# Side-chain substitutions in a minibinder against an HxlR-type helix-turn-helix protein

The target is an HTH hxlR-type domain-containing protein from Paucilactobacillus nenjiangensis, and the sequence used here may represent one domain of it.

Target sequence: MTVRDISFGSKVGLSILSDKWYMLVLQFLTEESKPLMAVRNAIRGISTFNLLIILSKLESMKLLSSEDYEYQLTSDGVKAQALISQIEQFGNQEVASLSDDF

The site combines helical residues (L36, M37, A38, R40, T48, F49, L52, I53, K57), loop residues (P35, S47, D68, Y69) and the strand residues E70 and Y71. The binder is an 86-residue miniprotein that faces it with its first two helices and the loop between them.

Starting binder: MSELKELLKEFISDAKEYKGMSVSEKAELFTALVEEYLKEEGLDLEDLENSDDVVIFEVVKKVLNSDKKDEEFNEEFIDAVEEALN

Co-folded model of the target and the binder:
């Protein structure tokens, strides 16, 4: 069968990037645990309920883990965070190229 | 205490609209939110009992003492909390 759609791995990766809240949570967390209220205070513009939903979804993807509502990145979460940094670097390169447009 | 009330009103409003989570799970999150708030503020349940807002104390007490797997509790949880906070 010739695949006419993006791969499953690409779909999974893009689902993480389709919502800015996933990226903001992954950028804030580290491998040191952080209490729920610290995460809530760091990420503005999302309700506490929706933040809990985001945290739960990221844990189900195994990008973070939690115990007693304290959250930390897994090793896969650290890799996702590094990918986010590369996406930003790529975007910054594109913005710079476009400003030099002739 | 008014800060806790506003936090819980915001929570229940969003929880009511969200269909991707069981009422039992929402009740567990409500309980966790209350417990984390009290912990951060250095308070306990007795401090809520002494507050001017007896309604919030009774709602929190009912949810904290409930069996979150109880189907009867779950059927009324969202509406009961919403009515008590509004």

Each step makes one substitution in the baseline, the best design so far. All structures and outcomes come from comparing computed models, and none is measured.

## Step 1: E10Q

With E10Q, the modelled interface deteriorates. In the starting design, E10 on the binder's first helix rests against target S47. Glutamine has a similar shape without the charge, and the variant cannot be placed reliably on the target, which suggests that the carboxylate matters.

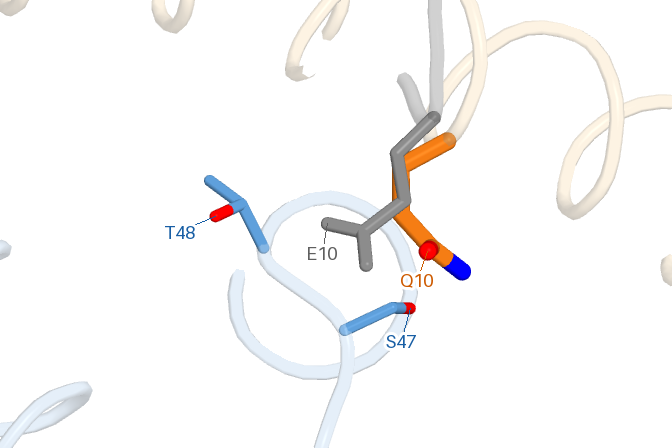
E10Q beside target S47 and T48, with the old side chain gray, the new one orange and target residues blue. Here and below, any dashes link polar atoms that lie close in one sampled model; the text follows the consensus of the predictions, so the two can differ.

## Step 2: E40R

Predicted affinity is lower for E40R. The original glutamate, on the binder's second helix, lies against target M37. Arginine reverses the charge and extends the side chain, but the resulting pose is too uncertain to show which change is responsible.

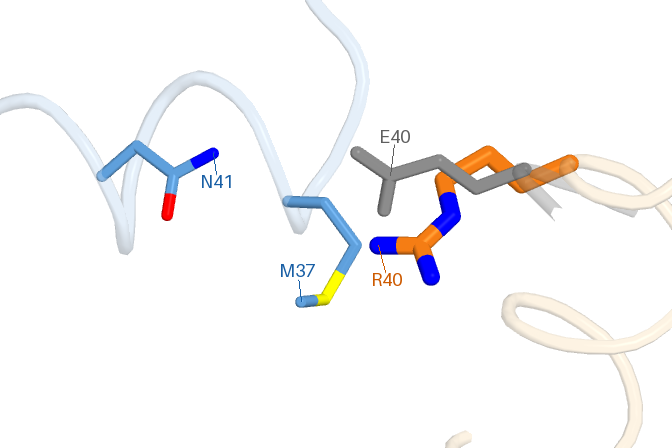
E40R with target M37 and N41.

## Step 3: E10D

E10D lowers predicted affinity. Aspartate keeps the negative charge next to target S47 but is one methylene shorter, and no dependable pose emerges. Taken with the glutamine result, this implies that the position needs both charge and reach.

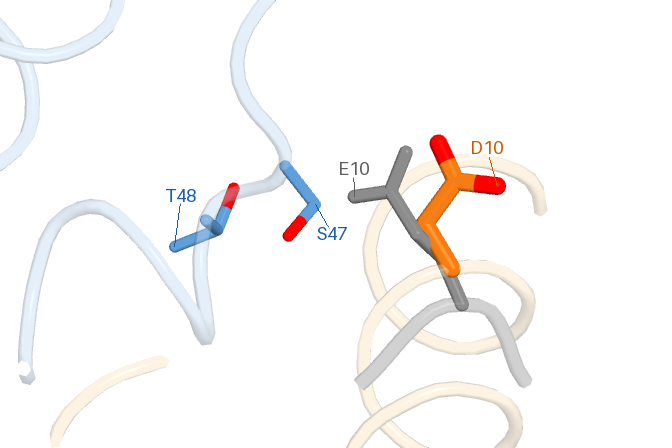
E10D near target S47 and T48.

## Step 4: E36S

The modelled interface improves greatly with E36S. The glutamate on the second helix lies against target Y69, whereas the smaller serine contacts target L36. Its neighbours in the binder adjust: E35 takes up Y69, K39 hydrogen-bonds to the backbone of target D68, and E40 reaches target P35, while M21 leaves target F49.

Removing a long, charged side chain plausibly lets the helix settle more closely onto the target. E36S enters the baseline.

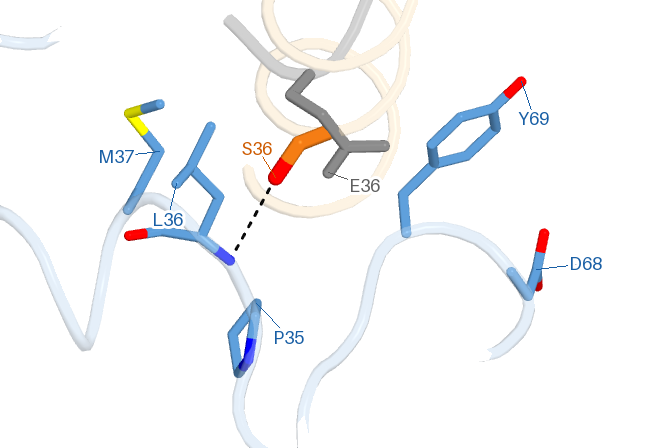
E36S among target P35, L36, M37, D68 and Y69.

## Step 5: L29V

L29V makes predicted affinity much lower. Leucine on the second helix meets the hydrophobic target residues L52 and I53; with valine, the binder has no well-defined placement. Valine is shorter and less favorable in helices, so it may both fall short of this patch and unsettle its own helix.

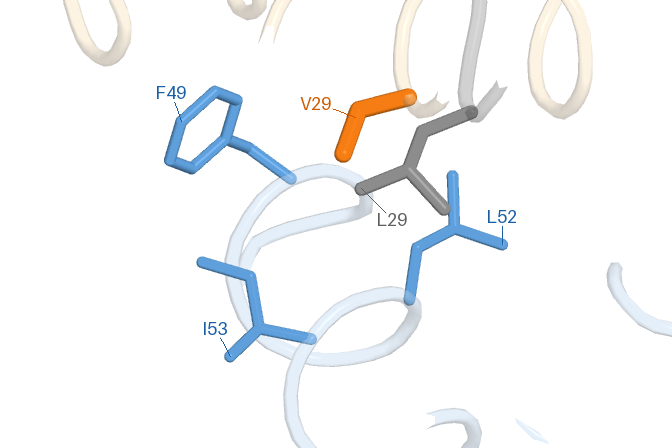
L29V facing target F49, L52 and I53.

## Step 6: E10F

On introducing E10F, the modelled interface deteriorates sharply. In the current baseline, the glutamate forms a salt bridge with target R40 and hydrogen-bonds to target T48, including its backbone. A phenyl ring can supply none of these interactions, which probably explains why the variant lacks a credible pose.

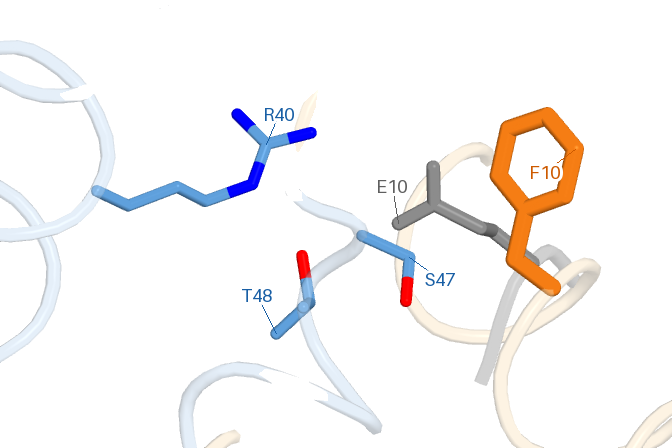
E10F laid onto the earlier design's pose, with target R40, S47 and T48.

## Step 7: K9I

K9I leaves predicted affinity essentially unchanged. Although it adjoins binder E10, neither the lysine nor the isoleucine makes a lasting contact with the target. The added hydrophobic surface apparently has no partner, and the baseline keeps lysine.

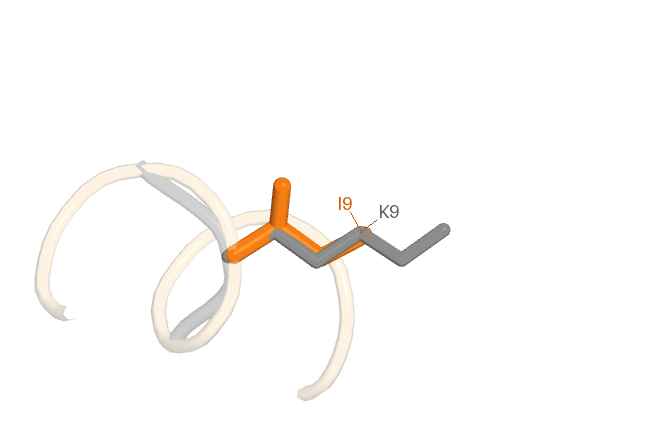
K9I, with no target residue close enough to be drawn.

## Step 8: L7V

The modelled interface deteriorates with L7V. Leucine on the first helix only grazes target M37, R40 and T48, and valine contacts T48 alone. Binder E40 also loses its hydrogen bond to the backbone of target M37, so even a lightly engaged side chain may help to position the other helix.

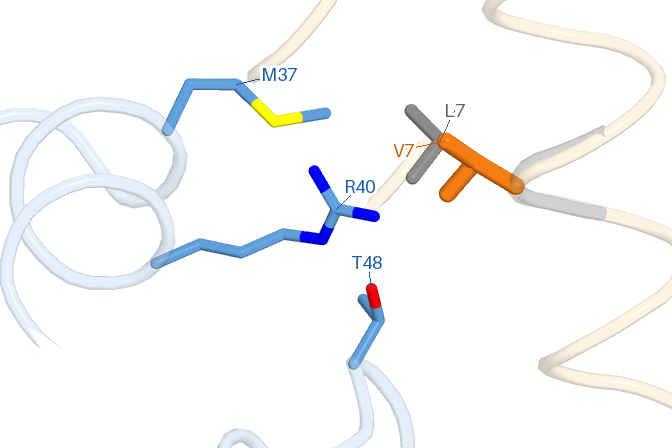
L7V alongside target M37, R40 and T48.

## Step 9: Y18M

For Y18M, predicted affinity stays about level. Tyrosine in the binder's loop covers target F49 and I53. Methionine retains only F49, but binder M21 now joins it there, perhaps offsetting the loss. The substitution is not carried forward.

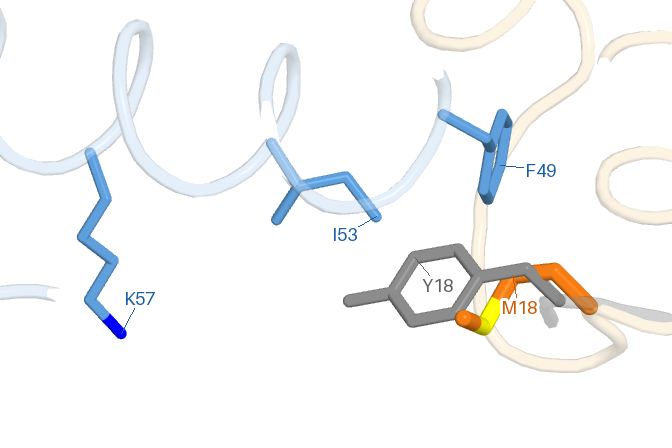
Y18M with target F49, I53 and K57.

## Step 10: A15S

Predicted affinity is far lower with A15S. The alanine's methyl group, on the first helix, sits against target F49, while the serine variant finds no reliable pose. A hydroxyl is probably costly to bury against this aromatic ring, and serine also supports a helix less well.

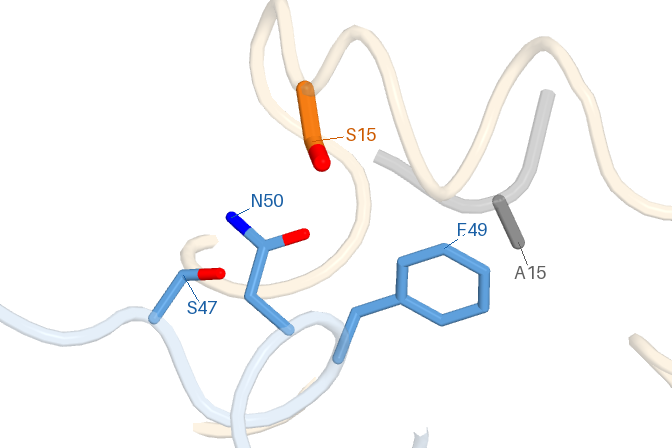
A15S superposed on the earlier design's pose, near target S47, F49 and N50.

## Step 11: A15V

A15V causes the modelled interface to deteriorate, though less severely than serine does. Like alanine, valine touches target F49, so the contacts alone do not explain the decline. Its branched side chain may crowd the ring, and both results fit a space that suits something small and nonpolar.

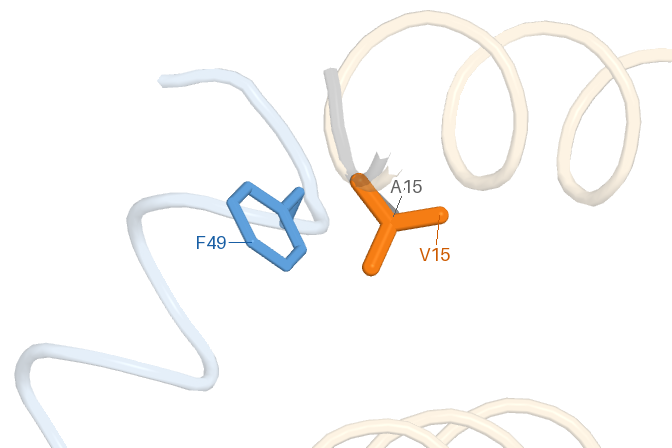
A15V against target F49.

## Step 12: E35W

The modelled interface holds steady with E35W. Glutamate and tryptophan both lie against target Y69 from the second helix, and the larger ring finds no further partner. This position seems tolerant of very different chemistry, and glutamate stays.

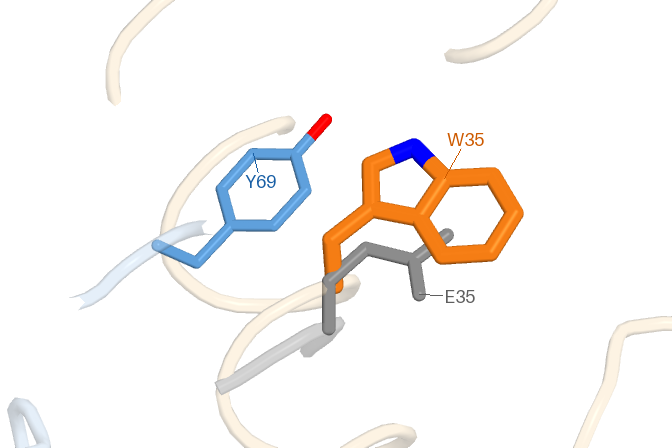
E35W next to target Y69.

## Step 13: L7F

L7F gives lower predicted affinity. Phenylalanine turns leucine's glancing contacts with target M37 and R40 into firmer ones, but leaves T48. As with valine, the hydrogen bond from binder E40 to the target's M37 backbone disappears. Leucine's intermediate size and shape may be what allows that bond to form.

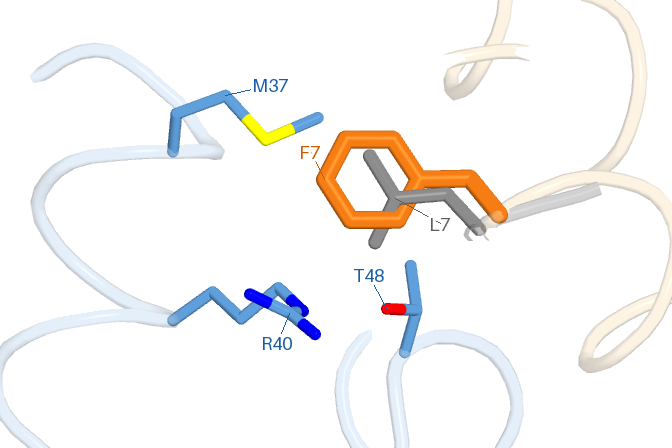
L7F with target M37, R40 and T48.

## Step 14: A32V

With A32V, the modelled interface improves. Alanine on the second helix touches only target Y69, whereas valine spans Y69 and L52. Binder E40 also gains a hydrogen bond to the backbone of target L36.

The extra methyl groups probably fill spare room between two hydrophobic side chains. The same exchange is unfavorable at binder position 15, a reminder that the value of added bulk depends on its surroundings. A32V joins E36S in the baseline.

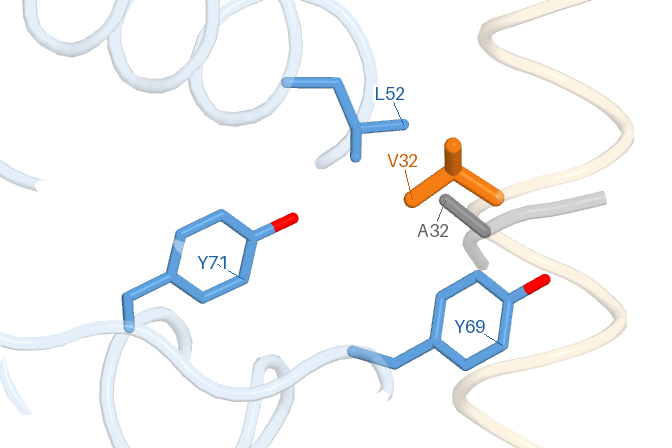
A32V among target L52, Y69 and Y71.

## Step 15: V60I

Predicted affinity is higher with V60I. The position lies on the binder's third helix, where neither residue has a persistent contact with the target, so contacts do not account for the gain. Better packing within the binder is one possibility. The baseline now includes V60I.

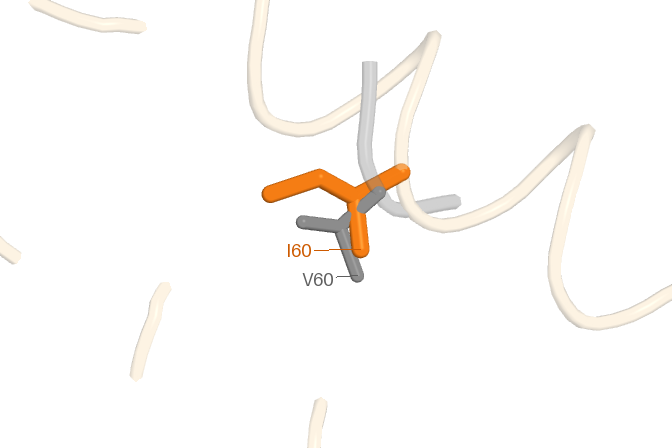
V60I, with no target residue near enough to show.

## Step 16: E40W

E40W makes little difference to predicted affinity. Glutamate lies against target P35 and M37 and hydrogen-bonds to the backbone of L36 and M37. Tryptophan gives up those bonds but extends its packing to target A38, while binder L7 loses contact with M37.

Broader packing may compensate for the lost polar interactions, something the positively charged arginine apparently does not achieve in the starting design. Glutamate is retained.

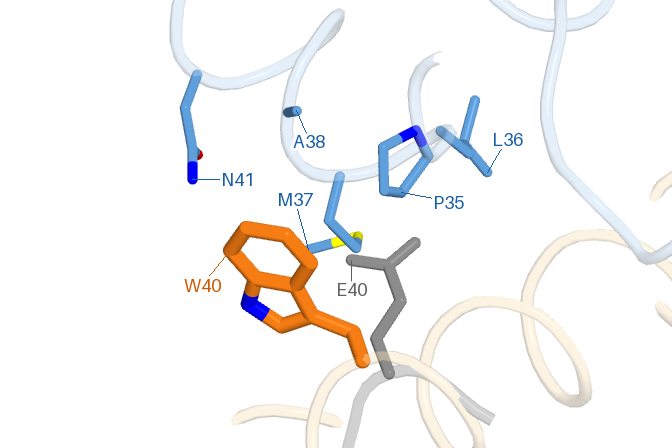
E40W beside target P35, L36, M37, A38 and N41.

## Step 17: E10K

The modelled interface deteriorates under E10K. Glutamate contacts target S47 and hydrogen-bonds to T48 and its backbone, but lysine holds no stable contact. The hydrogen bonds from binder D14 to target S47 and from binder K39 to the target's D68 backbone also vanish.

Lysine's ammonium group cannot accept hydrogen bonds. All the replacements tried here are consistent with a need for a carboxylate at glutamate's length.

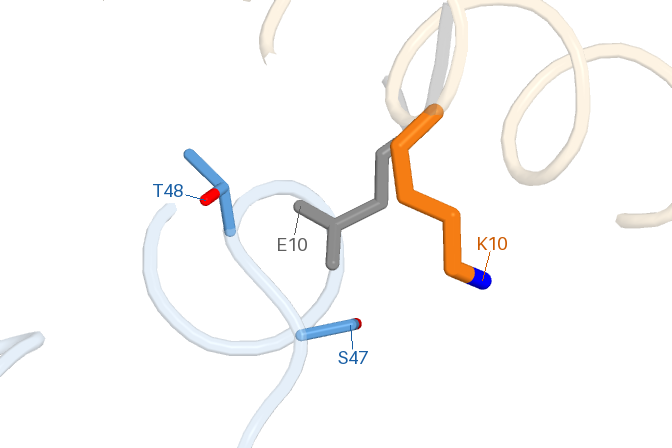
E10K near target S47 and T48.

## Step 18: D14E

Predicted affinity is about the same after D14E. Either acid, on the first helix, hydrogen-bonds to target S47 and rests against F49, although the variant loses the bond from binder K39 to the target's D68 backbone. Length appears less critical here than at binder position 10. Aspartate remains in the baseline.

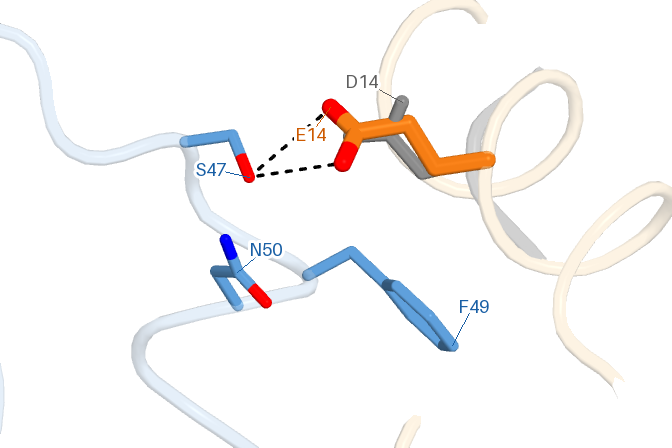
D14E with target S47, F49 and N50.

## Step 19: F11L

F11L makes the modelled interface deteriorate markedly. Leucine still touches target F49 and L52, as phenylalanine does, and binder L29 gains contact with F49. However, binder E10 loses target S47 and its bond to the T48 backbone, and binder D14 loses its bond to S47.

The aromatic ring probably holds the first helix in the position that these polar interactions require. Keeping the same hydrophobic partners is not enough.

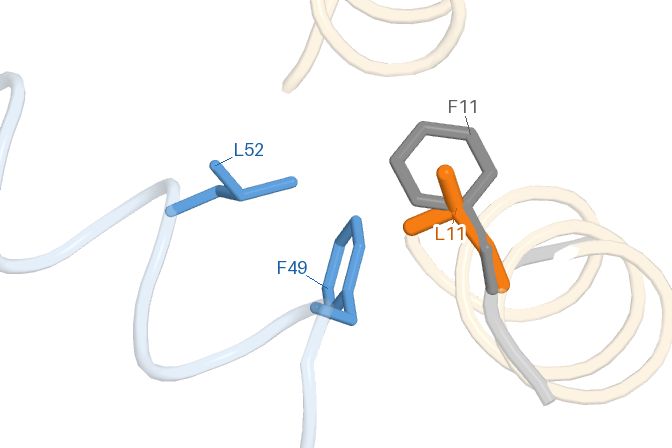
F11L facing target F49 and L52.

## The resulting design

The best design overall carries A32V, E36S and V60I. Its interface is modelled with confidence, and its predicted affinity is much higher than that of the starting binder.

Final binder: MSELKELLKEFISDAKEYKGMSVSEKAELFTVLVESYLKEEGLDLEDLENSDDVVIFEVIKKVLNSDKKDEEFNEEFIDAVEEALN

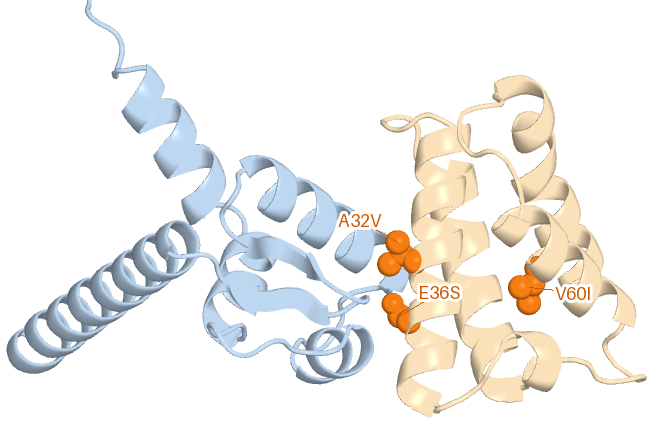
The whole final complex, with the target pale blue, the binder pale orange and side chains that differ from the start as orange spheres.

## What this target wants from a binder

The predictions favor a closely fitted hydrophobic cover over target F49, L52 and Y69. On the binder, this means an aromatic ring at F11, a small nonpolar residue at A15, leucine's reach at L29 and the modest bulk of valine at position 32. Shrinking F11 or L29, or making A15 polar, carries a large predicted cost, and enlarging A15 is also unfavorable.

At target S47 and T48, the models favor acidic hydrogen-bond acceptors. Binder position 10 prefers glutamate to every shorter, neutral, aromatic or positive alternative tried, while position 14 accepts either acid.

Along the second helix, serine at binder position 36 gives the largest predicted gain, with K39 engaging target D68 and E70, and E40 bonding to the backbone of target L36 and M37. Position 40 tolerates tryptophan, but arginine is best avoided, as are valine and phenylalanine in place of nearby binder L7.

Away from the interface, isoleucine is favored at binder position 60, while the substitutions tried at positions 9, 18 and 35, whether they touch the target or not, are neutral. Overall, the models reward side chains that fit the available space and preserve the surrounding hydrogen bonds, and added bulk alone brings no dependable gain.